The starting design was a 123-residue nanobody, modelled with all three CDR loops against its target, a bacterial four helix bundle protein.

Target sequence: MGEQIKSAKDLRVYKRAYDLSMEIFTISKTWPAEEKFSLTDQIRRSSRSVCANLREAWAKRRYEAHFVSKLTDADGETAETDTWLDYALDCGYIVADEHARLTEENRAVGSMLGSMLNNPQPFVIKKQ

Starting nanobody, numbered sequentially rather than by an antibody scheme: QVQLVESGGGLAKPGGSLRLSCVATGTNFTIIETGWYRQAPGKDRELVAEIIGKTFIKYADSVKGRFTISRDDAKNAVYLQMSDLKSEDTAVYYCNIIALEEILGEEGFYKYWGQGTRVTVSS

This is the structural model for those sequences.
């Protein structure tokens, strides 16, 4: 009955972070060309890095310190993405309703990471 | 190995309440994620409520303020308290967990689904 999980992709935090990064990709396609190698590049990088760091954390879950380190990297990327969403609003690339929705979803990802960081032991593989 | 047993479904009137229970049994396991999902006839399964780790809880917008998810780690149980039930809450409800489990000295992460418990809300 149980299906063995072979990657971080089955975690809710991963699914939410991935969906958010894809939404940011979609909305940023309409942003001015002058942002292509600046704000657009930065927000796509940071939002995508959340999932990349989650994958790395999963790979390192035999050691709590390594697992936690990569989770804090992911958390840092969510904070960076939050900053870029503020710039997108203030530069007029997204409207207030879009900003509120995206920020709420990004904050949810950050809160999930925080919950994992507050109690990482259940995610760490231990030797017996 | 872990086994999930769901209970608490049934028939309710609009405005009524039901409490769903999901009990996980087995040895050498720890639940890391859990949630309740539902599937109405002809629709895809959707998330209703989730708990990630010990402190993150989130609800689908359609049930926010009416449903409460909780867990009892001593019993390895997950509950969904449903209040102010509406006809659109009619569905089969499924418990889902992800657990760290030790089998023959080797630890791994496993996903489990319950068998489903039917909730029908009608006058």

In CDR1, Thr30 and Ile32 rested against the target's Pro122, while Glu33 reached its Leu11 and Arg12. CDR2 lay along the helical stretch from Ala108 to Ser115 of the target, with its own Glu50 forming salt bridges to the target's Arg12 and Arg16. CDR3 paired backbone to backbone with the target's N-terminal segment and set Phe109 among the target's Trp58, Arg61, Phe123 and Ile125.

Structures and outcomes alike were computed rather than measured, each change in binding reflecting how a prediction model rated that variant's interface. Each variant carried two swaps in the nanobody and was compared with the baseline, the best design up to that point.

The first variant combined Ile32→Ala with Thr55→Asp and was predicted to be very helpful. Alanine still reached the target's Pro122 and Phe123, and aspartate kept threonine's hydrogen bonds to its Ser115. Nearby, the nanobody's Glu33 gained contact with Phe123, and its Lys54 backbone hydrogen-bonded to Ser115. A smaller residue 32 may have let the loops settle closer, though neither swap was tested alone. Both were carried forward as the new baseline.

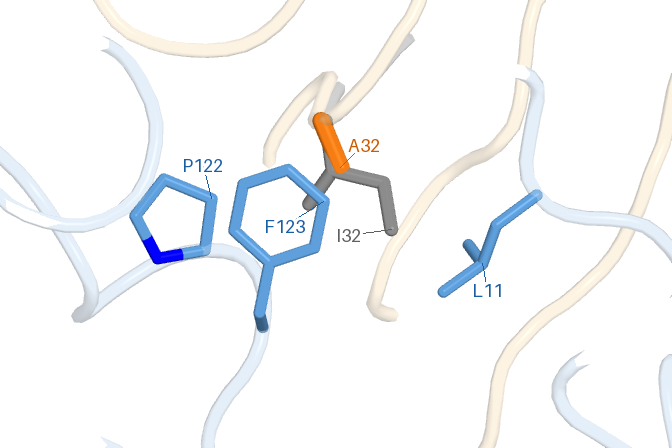
Ile32→Ala beside Leu11, Pro122 and Phe123, with the old side chain in gray, the new one in orange and the target's residues in blue. Throughout, dashed lines are the polar contacts of just the one model drawn; the text counts only contacts that most of the models share.

Ile52→Val with Lys111→Asp was predicted to be very harmful. Valine kept isoleucine's contacts and added the target's Met116. Lys111 had formed a salt bridge with the target's Asp10 in the baseline, and aspartate removed it while bringing a like charge to that area. I suspect the charge reversal was the costlier change.

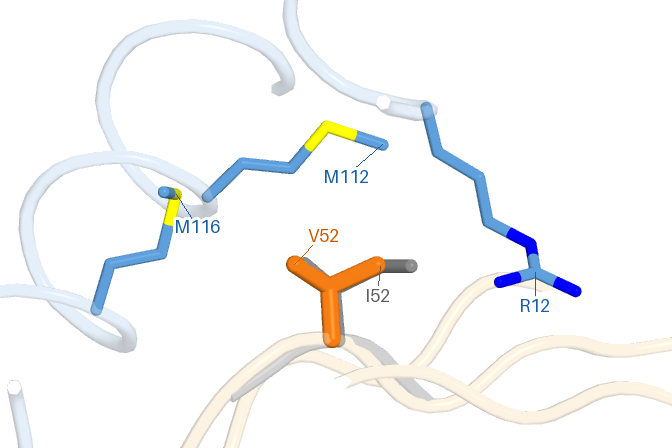
Ile52→Val with the target's Arg12, Met112 and Met116.

Pairing Phe56→Tyr with Leu100→Ile was harmful in the prediction. Tyrosine gained a hydrogen bond to the target's Arg16 but lost Ala108, and the nanobody's Glu50 no longer bridged to that arginine. Ile100 kept the target's Pro122 and added Ile125. The new hydroxyl may have disturbed a better arrangement around Arg16.

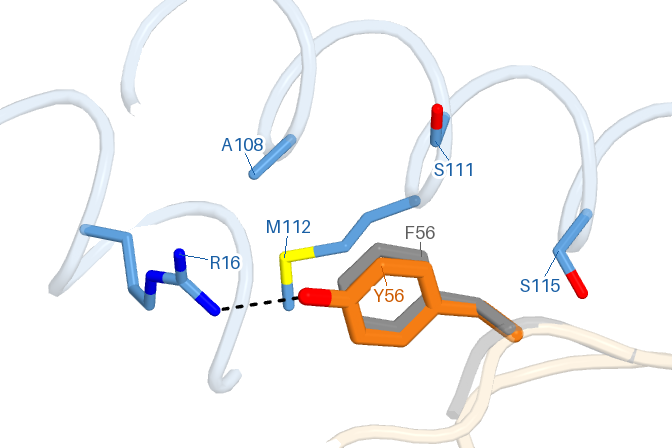
Phe56→Tyr with the target's Arg16, Ala108, Ser111, Met112 and Ser115.

Phe56→Gln and Tyr112→His together came out as very harmful, and the model could not place this variant reliably. In the baseline, Phe56 covered the target's Ala108, Ser111 and Met112, and Tyr112 lay against its Met1 and Gly2. Smaller, more polar side chains would plausibly cover these surfaces less well.

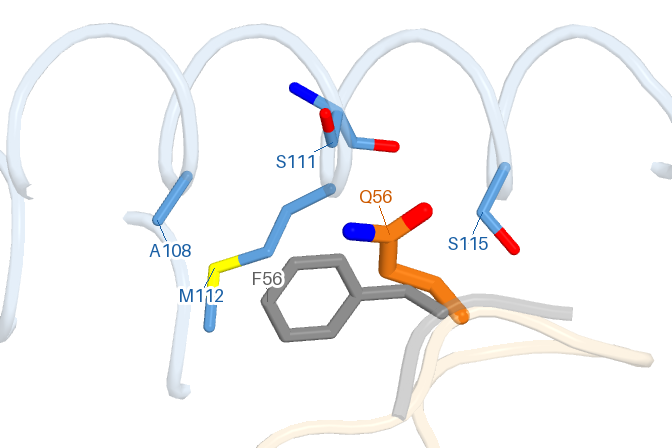
Phe56→Gln, laid onto the earlier design's pose, near the target's Ala108, Ser111, Met112 and Ser115.

For Ile98→Val with Phe109→Tyr, the predicted harm was large. Valine still touched the target's Ile5. Tyrosine hydrogen-bonded to the backbone of the target's Phe123 but gave up phenylalanine's packing against Ile5 and Ile125, and the nanobody's Glu33 lost its hold on Leu11 and the Arg12 backbone. The longer side chain may have fitted poorly, or the shorter valine may have left Ile5 less covered.

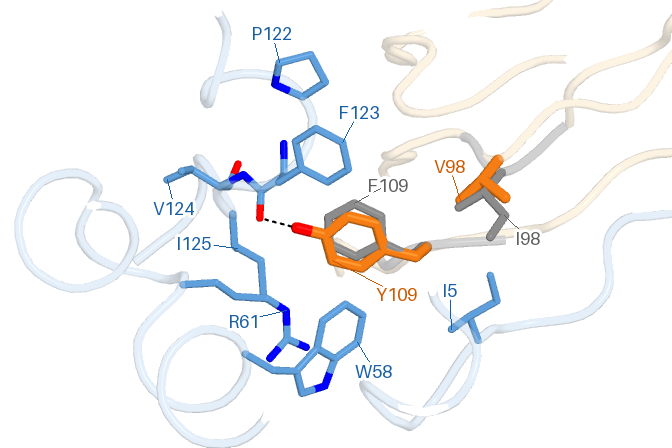
Phe109→Tyr and Ile98→Val among the target's Ile5, Trp58, Arg61, Phe123 and Ile125.

The variant carrying Glu33→Arg and Tyr110→Arg was predicted to be very harmful and yielded no trustworthy pose. Glu33 had sat against the target's Arg12 and hydrogen-bonded to its backbone, so an arginine there would be expected to meet repulsion. The other swap removed the ring that had rested on the target's Gln4.

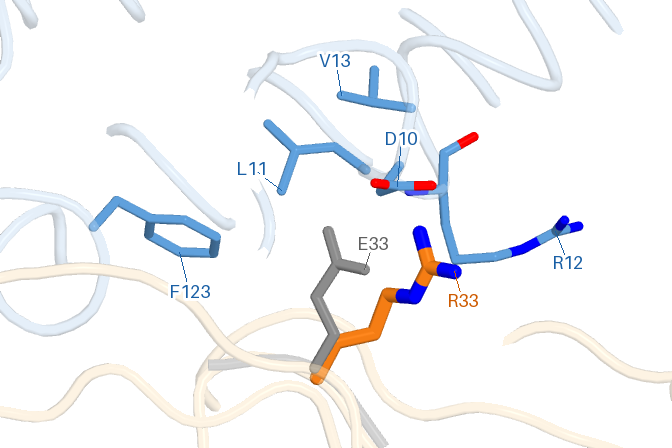
Glu33→Arg, laid onto the earlier design's pose, near the target's Asp10, Leu11, Arg12 and Phe123.

Next came Ile98→Asn with Lys111→Gln, which the model rated harmful. Asparagine only grazed the target's Ile5, where isoleucine had packed. Glutamine kept the backbone pairing with the target's Glu3 but, like aspartate earlier, lost the salt bridge to Asp10. Either the lost hydrophobic contact or the lost charge could account for the result.

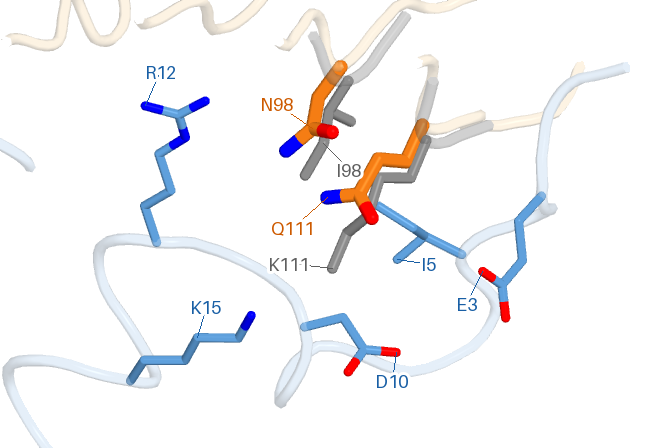
Lys111→Gln and Ile98→Asn with the target's Glu3, Ile5, Asp10, Arg12 and Lys15.

Glu33→Leu alongside Phe56→Thr was very harmful by prediction, leaving the nanobody's placement uncertain. Leucine's side chain could not hydrogen-bond near the target's Arg12, and threonine was probably too small to span the helix surface that phenylalanine had covered.

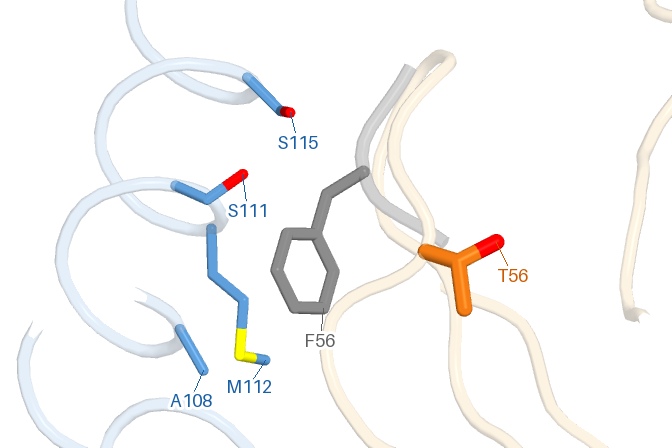
Phe56→Thr near the target's Ala108, Ser111, Met112 and Ser115.

Ala32→Pro with Glu106→Ser was predicted to be harmful. Proline retained alanine's contacts with the target's Pro122 and Phe123, but the nanobody's Thr30 and Leu100 both came away from Pro122. Residue 106 only brushed the target's Gln128 before and after, so a proline-imposed change in CDR1 shape seems the likelier cause.

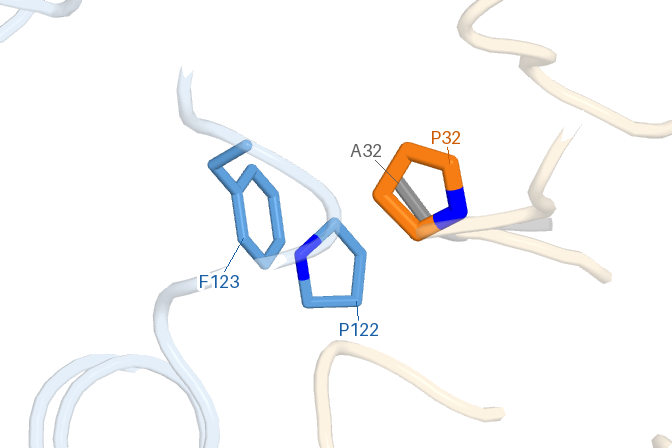
Ala32→Pro beside the target's Pro122 and Phe123.

When Phe56→Tyr was combined with Tyr110→Leu, the prediction was very harmful, with no dependable pose. Leucine replaced the ring against the target's Gln4. The earlier Tyr56 variant had still docked, which hints that losing Tyr110 added to the damage, although the accompanying swaps differed.

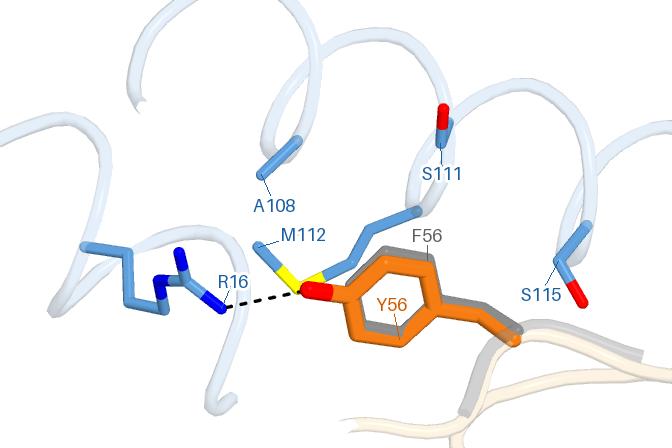
Phe56→Tyr near the target's Arg16, Ala108, Ser111, Met112 and Ser115.

The model judged Glu50→His with Gly53→Asn harmful. Histidine hydrogen-bonded to the target's Arg12, but glutamate's salt bridges to Arg12 and Arg16 were gone, and the nanobody's Glu33 lost contact with Leu11 and Arg12. Asn53 added a hydrogen bond to the target's Ser115 backbone, apparently too little to replace an acid between two arginines.

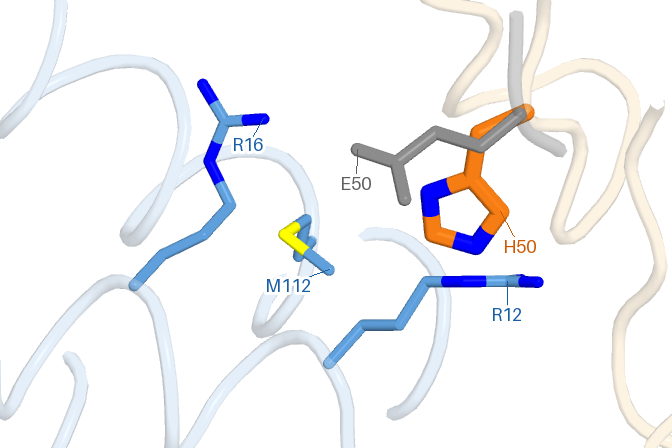
Glu50→His with the target's Arg12, Arg16 and Met112.

Ile31→Leu and Tyr112→Phe were jointly predicted to be very harmful. Residue 31 still only skimmed the target's Pro122, and phenylalanine lay against its Met1 and Gly2 as tyrosine had. The nanobody's Leu100 shifted from Pro122 to Ile125, which its Phe109 no longer touched. These small rearrangements do not explain so large a drop.

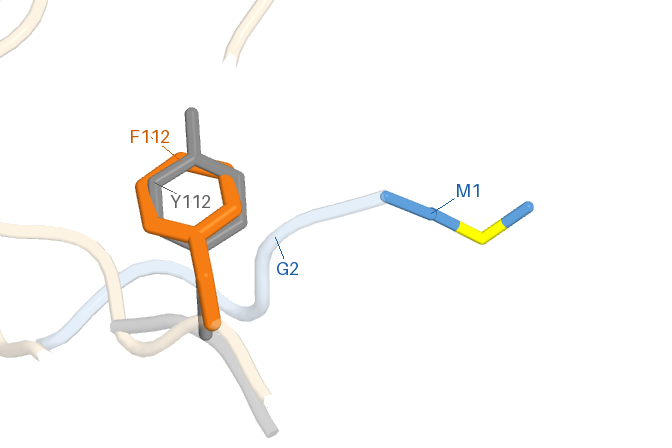
Tyr112→Phe beside the target's Met1 and Gly2.

Phe56→Pro with Glu107→Val also came out as very harmful. Proline made no lasting contact with the target, and the nanobody's Lys54 lost its backbone hydrogen bonds to Ser115, suggesting that CDR2 had loosened from the helix. Valine touched the target's Ile125 but gave up glutamate's hydrogen bonds to the backbone of Lys126 and Lys127.

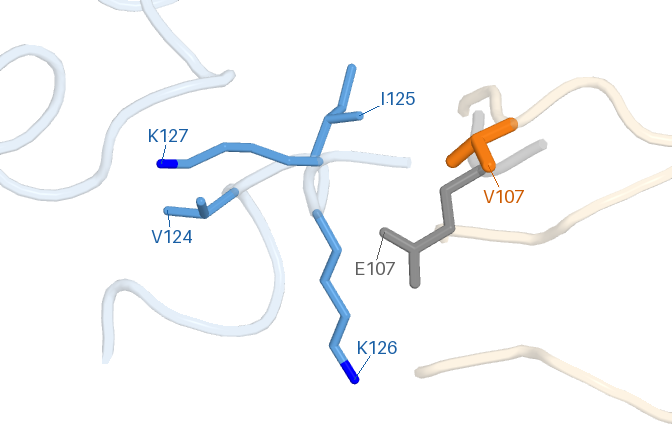
Glu107→Val with the target's Val124, Ile125, Lys126 and Lys127.

The predicted effect of Lys54→Thr with Lys58→Pro was very harmful. Thr54 touched the target's Asn119 but lacked the backbone hydrogen bonds to Ser115. Pro58 met the target's Met112, whereas lysine had lain against Arg16 and Ala108 and formed a salt bridge with Glu104. The nanobody's Glu50 also lost Arg16, so the proline may have distorted the strand leaving CDR2.

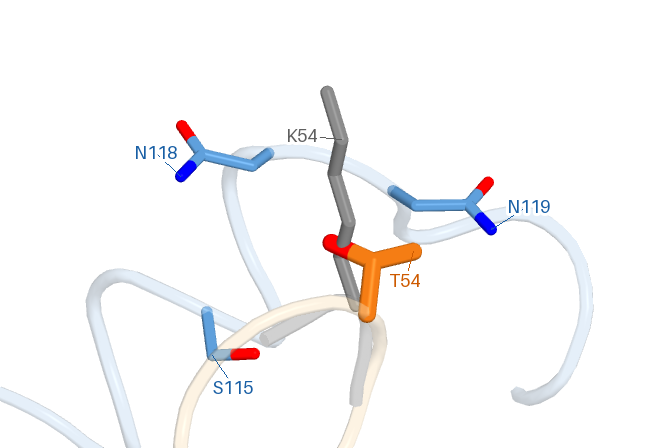
Lys54→Thr with the target's Ser115, Asn118 and Asn119.

Ile52→Val with Phe109→His was predicted to be very helpful. Valine again added the target's Met116. Histidine let go of Ile125 but kept phenylalanine's contacts with the target's Ile5, Trp58, Arg61 and Phe123, and added hydrogen bonds to Arg61 and the Pro122 backbone. A compact ring with polar nitrogens seems to suit this partly polar pocket, though the credit cannot be divided between the swaps. The result also supported blaming Asp111 for the earlier Val52 variant's drop. Both swaps entered the baseline.

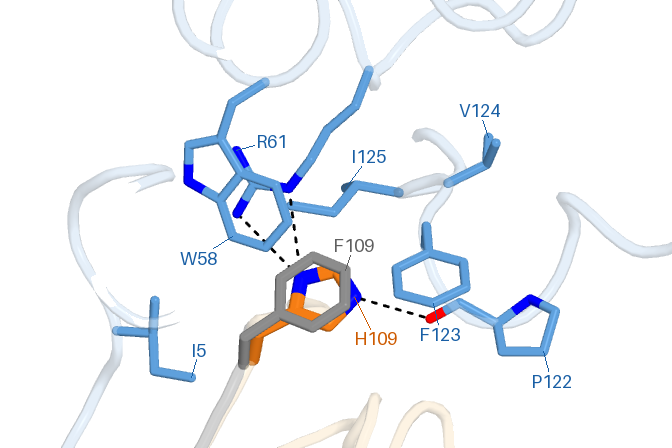
Phe109→His among the target's Ile5, Trp58, Arg61, Pro122 and Phe123.

Against that baseline, Lys54→Arg with Ile98→Tyr was predicted to be harmful. Tyrosine kept the target's Ile5 and hydrogen-bonded to its Asp10 backbone. Arg54, however, lost lysine's contacts with the target's Asn118 and Asn119 and the backbone-to-backbone bond with Ser115, and the nanobody's Asp55 also weakened its hold on that serine. The losses in CDR2 may have outweighed what the tyrosine added.

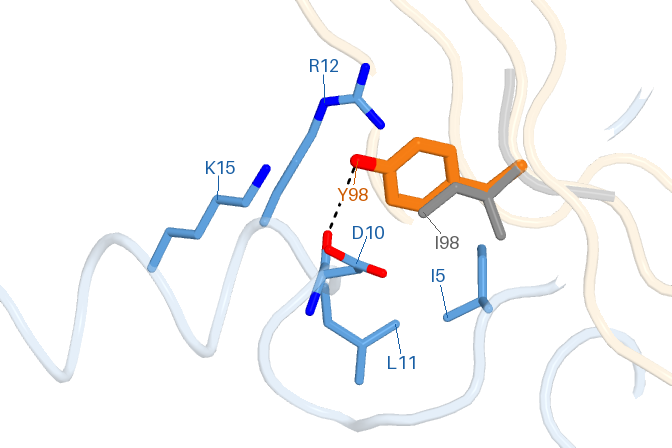
Ile98→Tyr with the target's Ile5, Asp10, Leu11, Arg12 and Lys15.

Phe56→Lys with Glu102→Phe was very harmful in the model. Lysine still touched the target's Ser111 and Met112, but lost Ala108 and the backbone hydrogen bond to Ser115. Phe102 reached the target's Lys127, where glutamate had made no stable contact. A flexible, charged chain was probably a poor substitute for the ring on this helix.

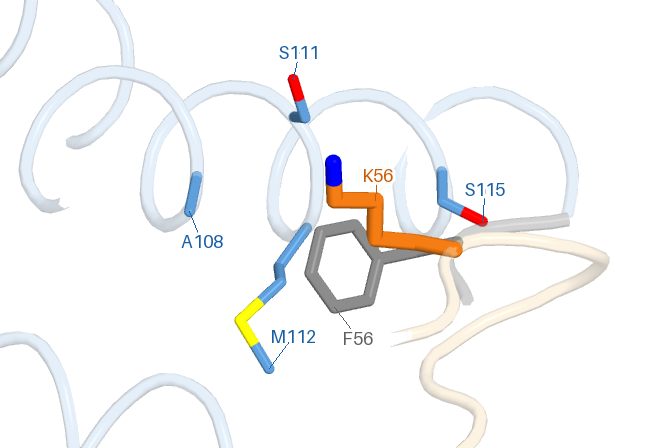
Phe56→Lys with the target's Ala108, Ser111, Met112 and Ser115.

The best design overall carried Ile32→Ala, Ile52→Val, Thr55→Asp and Phe109→His. Its interface was modelled with confidence, and it was predicted to bind far better than the start.

Final nanobody sequence: QVQLVESGGGLAKPGGSLRLSCVATGTNFTIAETGWYRQAPGKDRELVAEIVGKDFIKYADSVKGRFTISRDDAKNAVYLQMSDLKSEDTAVYYCNIIALEEILGEEGHYKYWGQGTRVTVSS

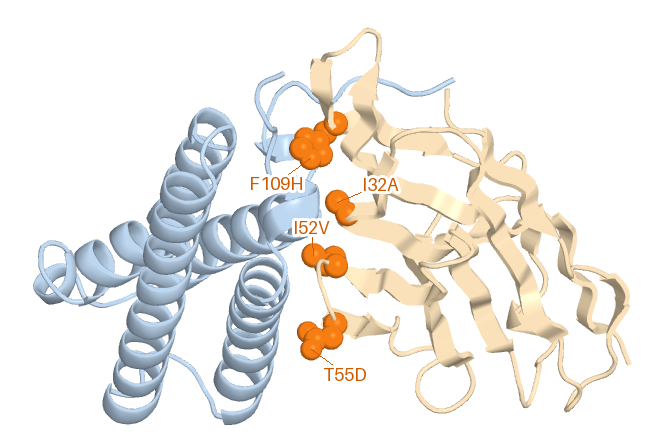
The whole final complex, with the target in pale blue, the nanobody in pale orange and the side chains that differ from the start as orange spheres.

Because swaps always came in pairs, the preference at any single position remains an inference. Along the target's Ala108 to Met116 helix, the predictions favored phenylalanine at nanobody position 56, since every variant replacing it fared worse. They also favored a compact valine at 52, and Lys54 and Asp55 hydrogen-bonding to the target's Ser115. Facing the target's Arg12 and Arg16, they favored glutamates at 33 and 50, and beside its Pro122 and Phe123, a small alanine at 32.

In CDR3, the favored residues were histidine at 109 for the pocket by the target's Trp58 and Arg61, isoleucine at 98 against its Ile5, lysine at 111 opposite its Asp10, and tyrosines at 110 and 112 along its N-terminus. The predictions argued against removing or reversing the complementary charges, putting proline at 32, 56 or 58, and accepting a new hydrogen bond at the cost of established packing or CDR2's backbone hold on the target's Ser115.